# Designing a minibinder for an archaeal Panacea domain protein

The target is an antitoxin SocA-like Panacea domain-containing protein from unclassified Candidatus Bathyarchaeota.

Target sequence: MAENLDLALLLAVFSAERGIRIEGRTRIQKLVCLLQYADGIPFSFSFKPYYYGPFSDDLSDSINSLVGMRLIRETVTPTLYRSYRYDYELTEEGRRLLGRMEAQNEELTGRISRRVREYDDYNTSVLVRMAKEISGIPSIRG

Starting binder sequence: MKYTLDELMAQRRAFLSSGHKDQASAYARFIESFMENGTVSDEEAAELERLYEEWARRQMRRLLSLAQ

Backbone model:
Amino acid sequence: MAENLDLALLLAVFSAERGIRIEGRTRIQKLVCLLQYADGIPFSFSFKPYYYGPFSDDLSDSINSLVGMRLIRETVTPTLYRSYRYDYELTEEGRRLLGRMEAQNEELTGRISRRVREYDDYNTSVLVRMAKEISGIPSIRG
Amino acid sequence: MKYTLDELMAQRRAFLSSGHKDQASAYARFIESFMENGTVSDEEAAELERLYEEWARRQMRRLLSLAQ
């Protein structure tokens, strides 16, 4: 039950994000953590300490499911020093499904869009600090 | 249809993330065949598509029932 709602609400997050640069996986984790803990968005993710602050494995699983369902598109680009950038964008099918959800949950999806746009003004390191403070979940010392 | 290793691996992750272990195992075999041969056979492609479509239909049905 809650897992299906998580997927639907995540589409609204990706709609507000056009593309996520090198730190996309970290940034998505912190955005959703803030939405869940600070903004009253009814996600059901379990966050725990991780190197870059709060991290949720079930959020990662949800993103994988959305990629598999072709509701979001994952693009993997090599970067310097043997690392990879993961970028995500809403697909045409994802936009159609989001439209159905927006019609049924206008206030909730609208709140997600507004908050994500506000968080876009902060770099990822700031979002990590905000997520740690709001959730009370620390980084793992590396 | 043309397949890339990245696409096959992403779909295997989706199967695992949604608890579909048998389908993930089948995709692991397809990934091994793709790595060995650089492509998949027509028979493998048909099975890949069947497993994907069945899974995607179930996932979409679940998601749409929540949206209603």
């Amino acid at each position: 039950m809650a897992e299906n709602l998580d997927l639907a609400l995540l589409l609204a997050v990706f709609s507000a994000e056009r593309g996520i640069r090198i730190e996309g996986r970290t940034r998505i984790q912190k955005l959703v953590c803030l939405l869940q803990y600070a903004d009253g968005i009814p996600f059901s993710f379990s966050f725990k300490p991780y190197y870059y602050g709060p991290f949720s494995d079930d959020l990662s699983d949800s993103i994988n499911s959305l990629v598999g369902m072709r509701l979001i598109r994952e693009t993997v680009t090599p970067t310097l020093y043997r690392s990879y950038r993961y970028d995500y964008e809403l697909t045409e099918e994802g936009r159609r499904l989001l439209g159905r959800m927006e019609a049924q949950n206008e206030e909730l999806t609208g709140r997600i869009s507004r908050r994500v746009r506000e968080y876009d003004d902060y770099n990822t390191s700031v979002l990590v600090r905000m997520a740690k403070e709001i959730s009370g979940i620390p980084s793992i010392r590396g | 249809m043309k397949y890339t290793l990245d696409e096959l691996m992403a779909q295997r992750r989706a199967f695992l993330s949604s608890g579909h272990k048998d389908q993930a195992s089948a995709y692991a075999r397809f990934i091994e065949s793709f790595m060995e041969n650089g492509t998949v056979s027509d028979e493998e492609a048909a099975e890949l598509e069947r497993l994907y479509e069945e899974w995607a239909r179930r996932q979409m049905r679940r998601l749409l029932s929540l949206a209603q």

All structures and binding effects described here are computed predictions, and none has been measured.

## The first helix and the target's D61–G68 stretch

Assuming the S17L mutant were built, would it bind better than the starting design?

Probably not; it is predicted to fall short, so serine stays. In the binder's first helix, S17 hydrogen-bonds to the target's D61 and N64. Leucine cannot make those side-chain bonds and puts a greasy group against polar partners, a plausible cause, although the mutant yields no reliable bound structure to inspect.

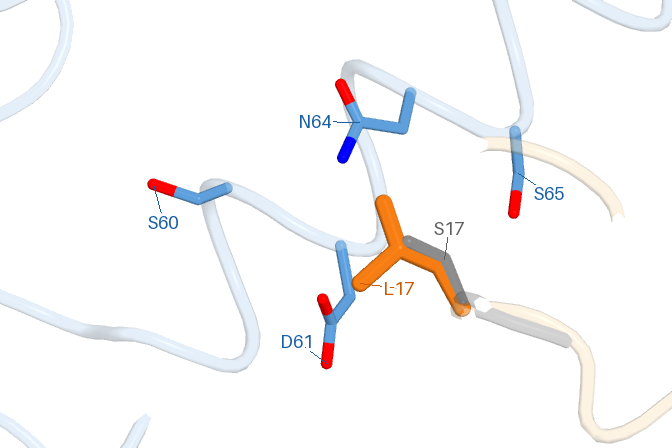
S17L laid onto the earlier design's pose near target S60, D61, N64 and S65, with the old side chain gray, the new one orange and target residues blue. Dashes in these pictures mark polar contacts in a single prediction; the text goes by what most predictions agree on, which may be fewer bonds.

Should we expect A14V with R62H to boost binding?

No, expect a decline, and neither is kept. The binder's A14 grazes target N64, S65 and G68, while R62, in the third helix, only brushes target N4. Branched valine may crowd the space that alanine fills, but the mutant's placement is uncertain and either substitution could be responsible.

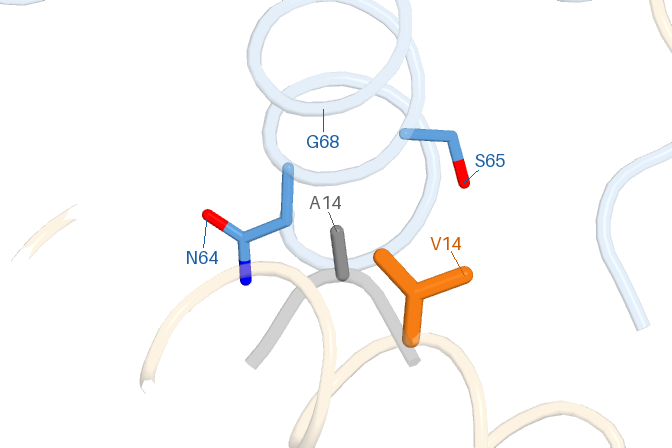
A14V beside target N64, S65 and G68.

## The third helix and the target's nonpolar surface

Is M60F a favorable change for binding the target?

Yes, it is predicted to be favorable, and the mutant becomes the best design so far. Methionine and phenylalanine both rest against target M69 and L71. The broad, rigid ring may cover these nonpolar side chains more fully than flexible methionine does. The gain comes despite the loss of a backbone hydrogen bond from binder Q68 to target Q104.

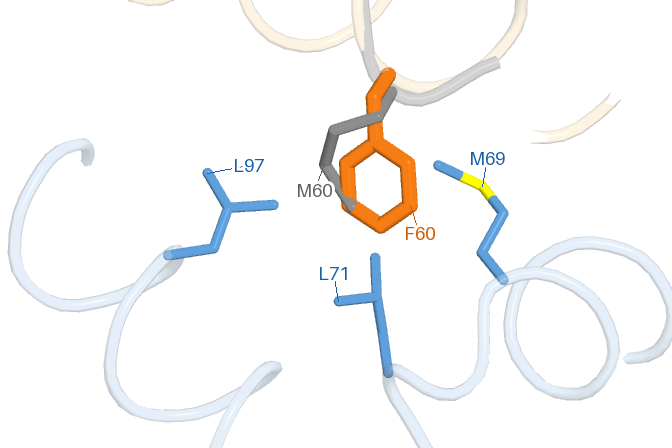
M60F with target M69, L71 and L97.

How would A10Q with L66F change the interaction?

The pair is predicted to strengthen it, and both carry forward. Where A10 hardly reaches target V67, glutamine lies against it and hydrogen-bonds to the backbone of target E74. Near the end of the third helix, F66 keeps leucine's contact with target L5 and trades N4 for the less polar A8. Binder R13 also gains a hydrogen bond to target N64. Either substitution, or both, could supply the benefit.

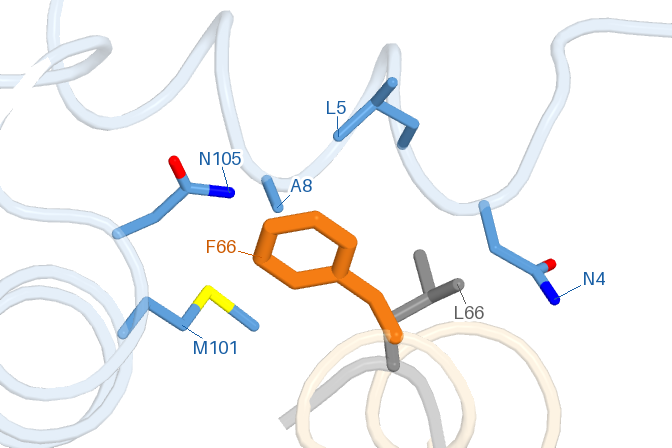
L66F among target N4, L5, A8, M101 and N105.

Does L63N improve recognition of the target?

No, predicted recognition worsens sharply, so leucine remains. Binder L63 nestles among target L7, A8, M69 and L97, an entirely nonpolar group. Asparagine is similar in size, but its amide would probably have to shed water without finding hydrogen-bond partners in return. No trustworthy bound arrangement emerges for this mutant.

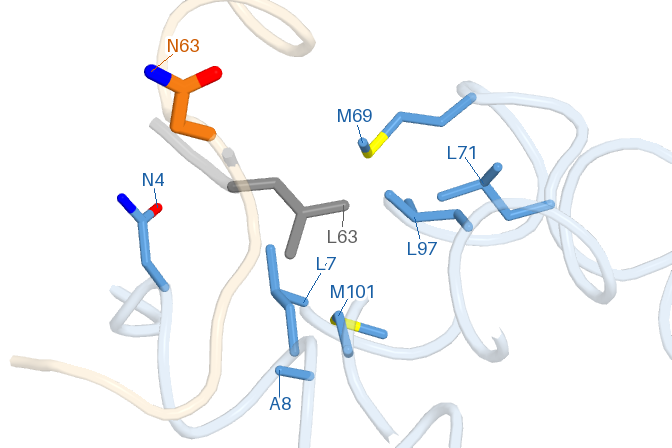
L63N with surrounding target residues, including L7, A8, M69 and L97.

## The binder's N-terminal region

If a mutant with Q11M and S18T were built, would it beat the best design so far?

Most likely, yes, and both substitutions are adopted. Binder Q11 only skims target G68, whereas methionine settles against it. Glycine leaves the target's backbone exposed, offering a surface that a flexible nonpolar chain can cover. S18 grazes target M1 and S65, and T18 grazes just S65. The contacts point toward M11, but neither substitution is tested alone.

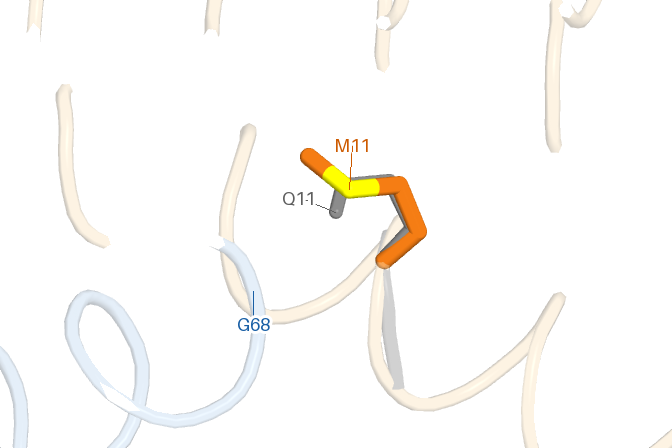
Q11M next to target G68.

Should we expect Y3F to boost binding?

No, expect essentially no change, and tyrosine is retained. Position 3 lies in the loop before the binder's first helix, where neither ring makes a lasting contact with the target. Removing the hydroxyl therefore has no evident interaction to disturb.

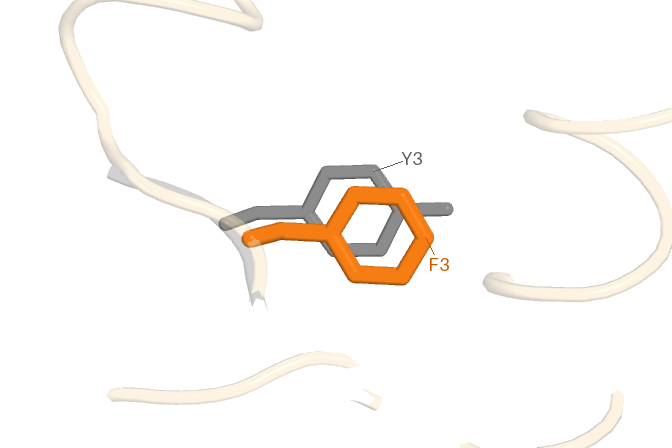
Y3F, with no target residue close enough to be drawn.

Would R13E with F60I be favorable for binding?

No, the pair is predicted to be strongly unfavorable and is dropped. Binder R13 forms a salt bridge with target E74 and a hydrogen bond with target N64. Glutamate reverses that charge and makes no stable contact. The binder also adopts a different pose, with I60 against target L97, R100 and Q104 instead of M69 and L71. Repulsion from E74 and loss of the ring could both contribute.

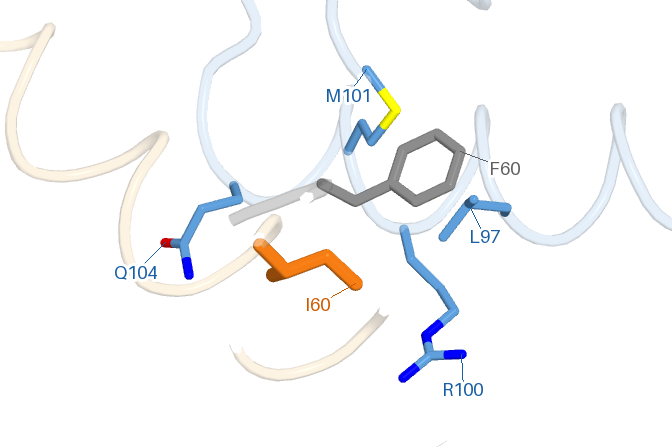
F60I near target L97, R100, M101 and Q104, with the old binder laid onto the new pose.

## The third helix, from position 52 to the tip

How would Q59N change the interaction?

It is predicted to weaken it greatly, so glutamine stays. Both side chains lie against target M69, and the contacts do not explain so large a drop. Asparagine is one methylene shorter and less inclined to form a helix, so it may fit less snugly or unsettle this stretch of the binder.

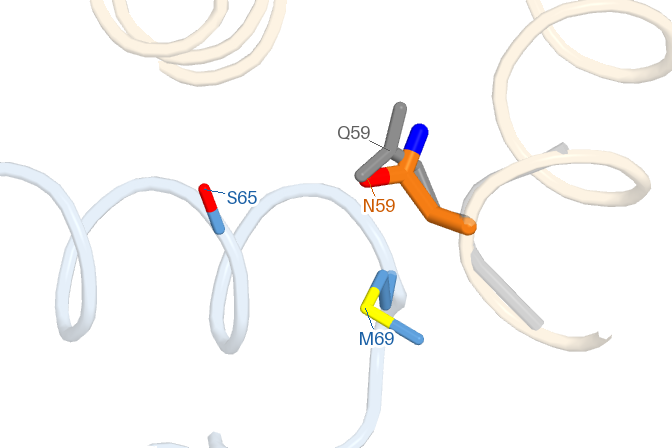
Q59N alongside target S65 and M69.

Do Y52M and W55H together improve recognition?

No, recognition is predicted to deteriorate badly, and both are discarded. Binder Y52 hydrogen-bonds to the backbone of target G68 and leans on R70, while W55 covers target G68 and M69. Methionine lacks the hydroxyl, and histidine offers a smaller, more polar ring. Either loss might matter, but the mutant has no dependable pose to show which.

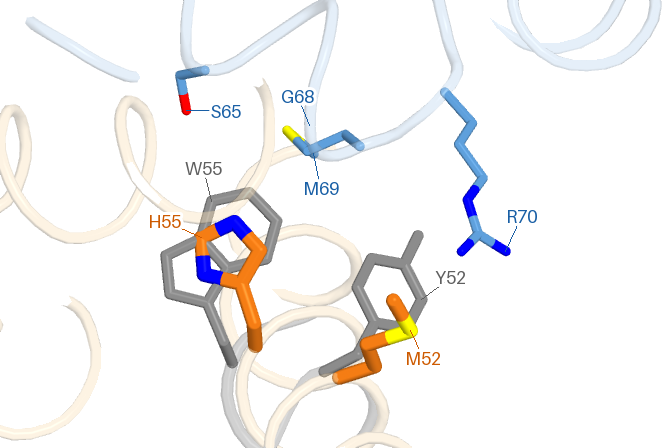
Y52M and W55H laid onto the earlier design's pose, near target S65, G68, M69 and R70.

Would a mutant carrying Q59L and F60Y outdo the best design so far?

Probably not; its predicted binding is weaker, and it is set aside. L59 touches target M69 just as glutamine does. Y60 keeps target M69, exchanges L71 for L97 and hydrogen-bonds to E93. The hydroxyl may draw the ring away from a better seat, or leucine may suit position 59 poorly. An added hydrogen bond does not guarantee a gain.

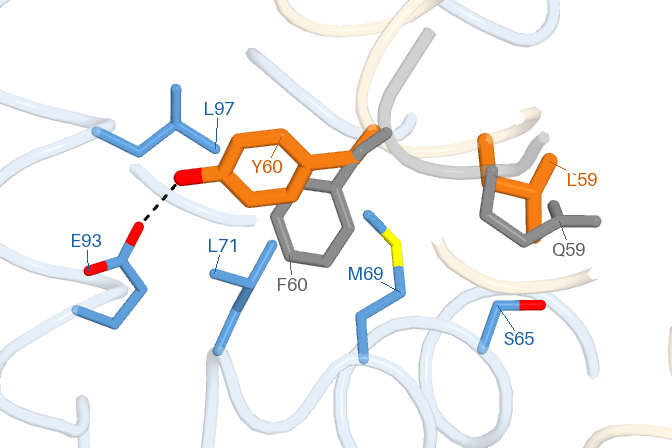
F60Y and Q59L with target S65, M69, L71, E93 and L97.

Should we expect L63V with A67L to boost binding?

Yes, a boost is likely, and this mutant becomes the best design so far. Valine stays nonpolar but reaches only target L7, giving up A8, M69 and L97. At the helix tip, L67 keeps alanine's backbone hydrogen bond to target Q104 and adds packing against R100, M101 and Q104. That new coverage plausibly outweighs the shrinkage at position 63, though their effects are not separated.

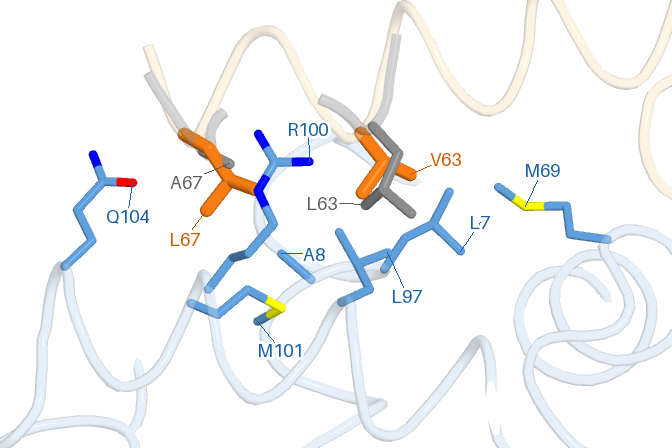
L63V and A67L with target L7, A8, M69, L97, R100, M101 and Q104.

## Around binder positions 14 and 17

Is A14G a favorable change?

No, it is predicted to be highly unfavorable, so alanine stays. A14 only brushes target N64 and G68, and glycine brushes N64 and S65, yet the effects spread. Binder S17 swaps its hydrogen bonds to target D61 and N64 for one to S65. Binder W55 loses contact with target S65, while Y52 gains a bond to the target's M69 backbone. Alanine's methyl probably acts as a spacer and steadies the helix.

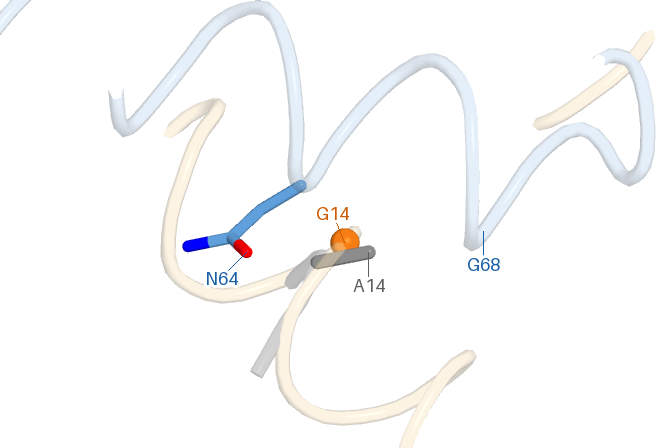
A14G beside target N64 and G68.

How would A14G combined with S17A change the interaction?

The combination is predicted to weaken it severely and is not kept. A17 still touches target D61, but lacks serine's hydrogen bonds to D61 and N64. G14 again skims target N64 and S65, and binder W55 again leaves S65, while F60 picks up target E93. Since A14G alone causes a large predicted drop, this says little about S17A itself.

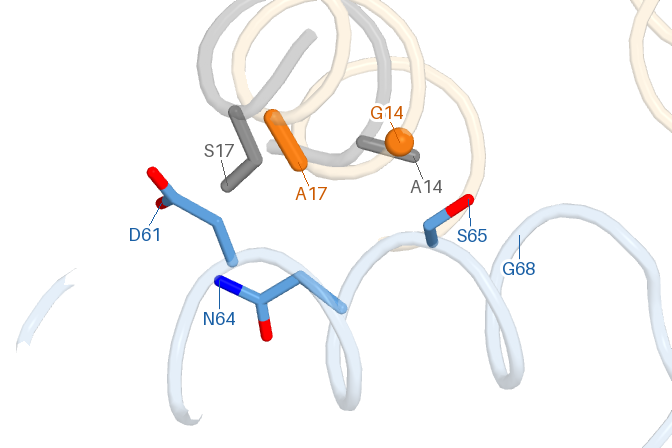
S17A and A14G with target D61, N64, S65 and G68.

Does S17A with F60M give better recognition?

No, recognition is predicted to worsen, and the best design so far stands. A17 again forfeits the hydrogen bonds to target D61 and N64. M60 touches the same target M69 and L71 as phenylalanine, but undoes an earlier predicted gain. That reversal could account for the decline, leaving the serine's share uncertain.

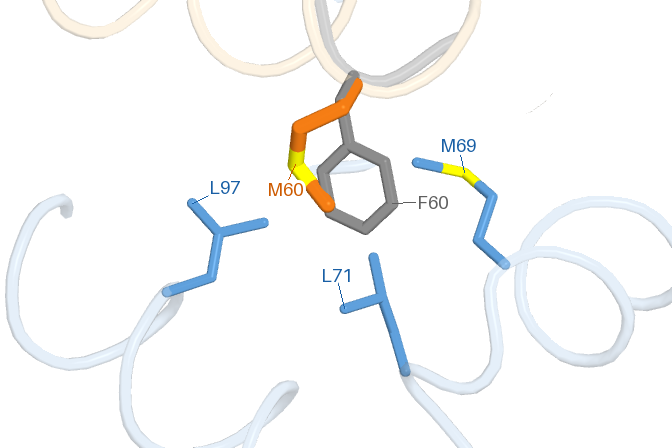
F60M with target M69, L71 and L97.

If S17A were paired with Y52H, would the mutant beat the best design so far?

Probably not; it is predicted to fall far short, and neither carries forward. Histidine preserves tyrosine's bond to the target's G68 backbone and its contact with R70, and binder E49 gains a salt bridge to R70. However, S17's hydrogen bonds vanish, as does binder R13's bond to target N64. The thinner polar network may be responsible, or the smaller ring may fit less well.

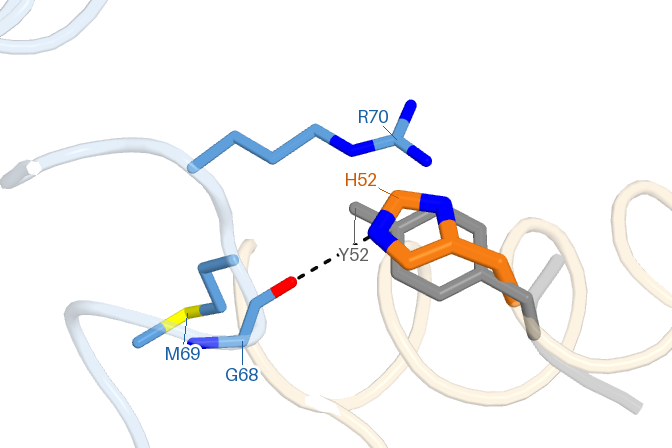
Y52H next to target G68, M69 and R70.

## Both ends of the third helix's contact face

Should we expect Y52W with R62Y to boost binding?

No, expect a steep decline, and both are left behind. Tryptophan is bulkier than Y52 and places its hydrogen-bond donor differently, which may spoil the fit at target G68 and R70. R62 scarcely meets target N4, though replacing it removes a charge from the binder. With no credible bound structure, the cause remains open.

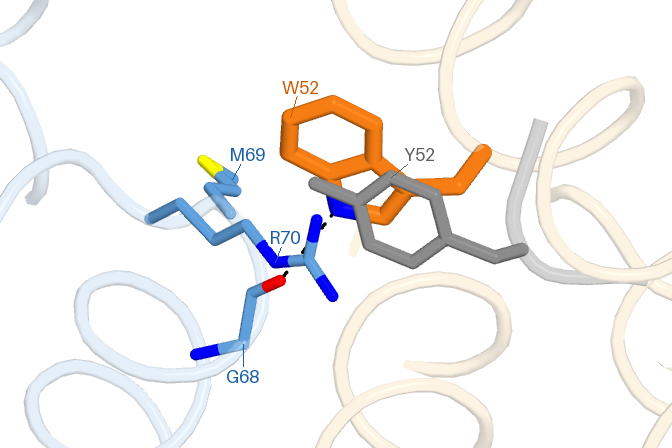
Y52W beside target G68, M69 and R70.

Is A14S with L67Y favorable for binding?

No, the prediction is strongly unfavorable, and neither is adopted. Unlike alanine, S14 hydrogen-bonds to the backbone of target N64 and G68, but binder W55 loses target S65. Y67 still touches target M101 and Q104, while giving up R100 and the backbone bond to Q104. Serine may disturb a close fit, or tyrosine may be too large for the tip.

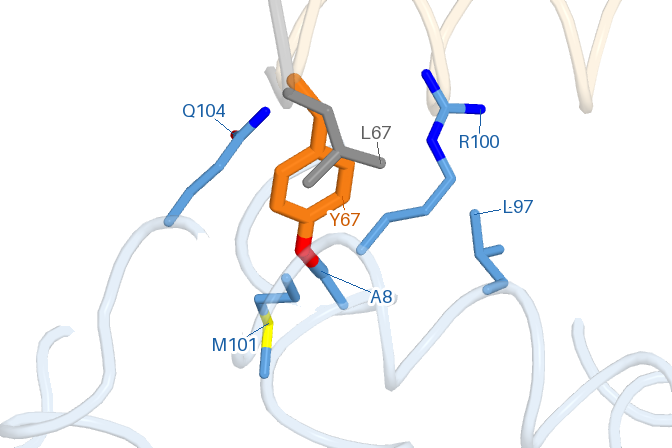
L67Y with target A8, L97, R100, M101 and Q104.

## What this target wants from a binder

The best design overall carries A10Q, Q11M, S18T, M60F, L63V, L66F and A67L. It is predicted to bind far better than the start, with a confidently modelled interface.

Final binder sequence: MKYTLDELMQMRRAFLSTGHKDQASAYARFIESFMENGTVSDEEAAELERLYEEWARRQFRRVLSFLQ

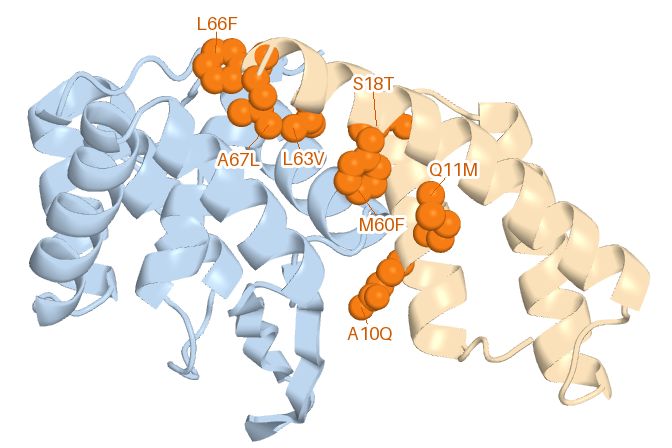
The final complex, with the target pale blue, the binder pale orange and side chains that differ from the start as orange spheres.

On the binder's first helix, the predictions favor polar side chains with matching partners: Q10 bonding to target E74, positively charged R13 reaching E74 and N64, and small S17 bonding to D61 and N64. Between them, position 14 does best as alanine, and M11 belongs to a favorable pair.

On the third helix, they favor aromatic Y52 and W55 over the target's G68–R70 stretch, glutamine at 59 against M69, and phenylalanine at 60 against M69 and L71. Nonpolar side chains complete the face, with V63 on target L7, F66 on L5 and A8, and L67 on R100, M101 and Q104.

Single substitutions argue against glycine at 14, leucine at 17, and asparagine at 59 or 63. With less certainty, paired ones argue against a negative charge at 13, valine or serine at 14, tyrosine at 60 or 67, and replacing Y52 or W55. Throughout, the predictions favor preserving close fits and existing polar partners over simply adding hydrogen bonds.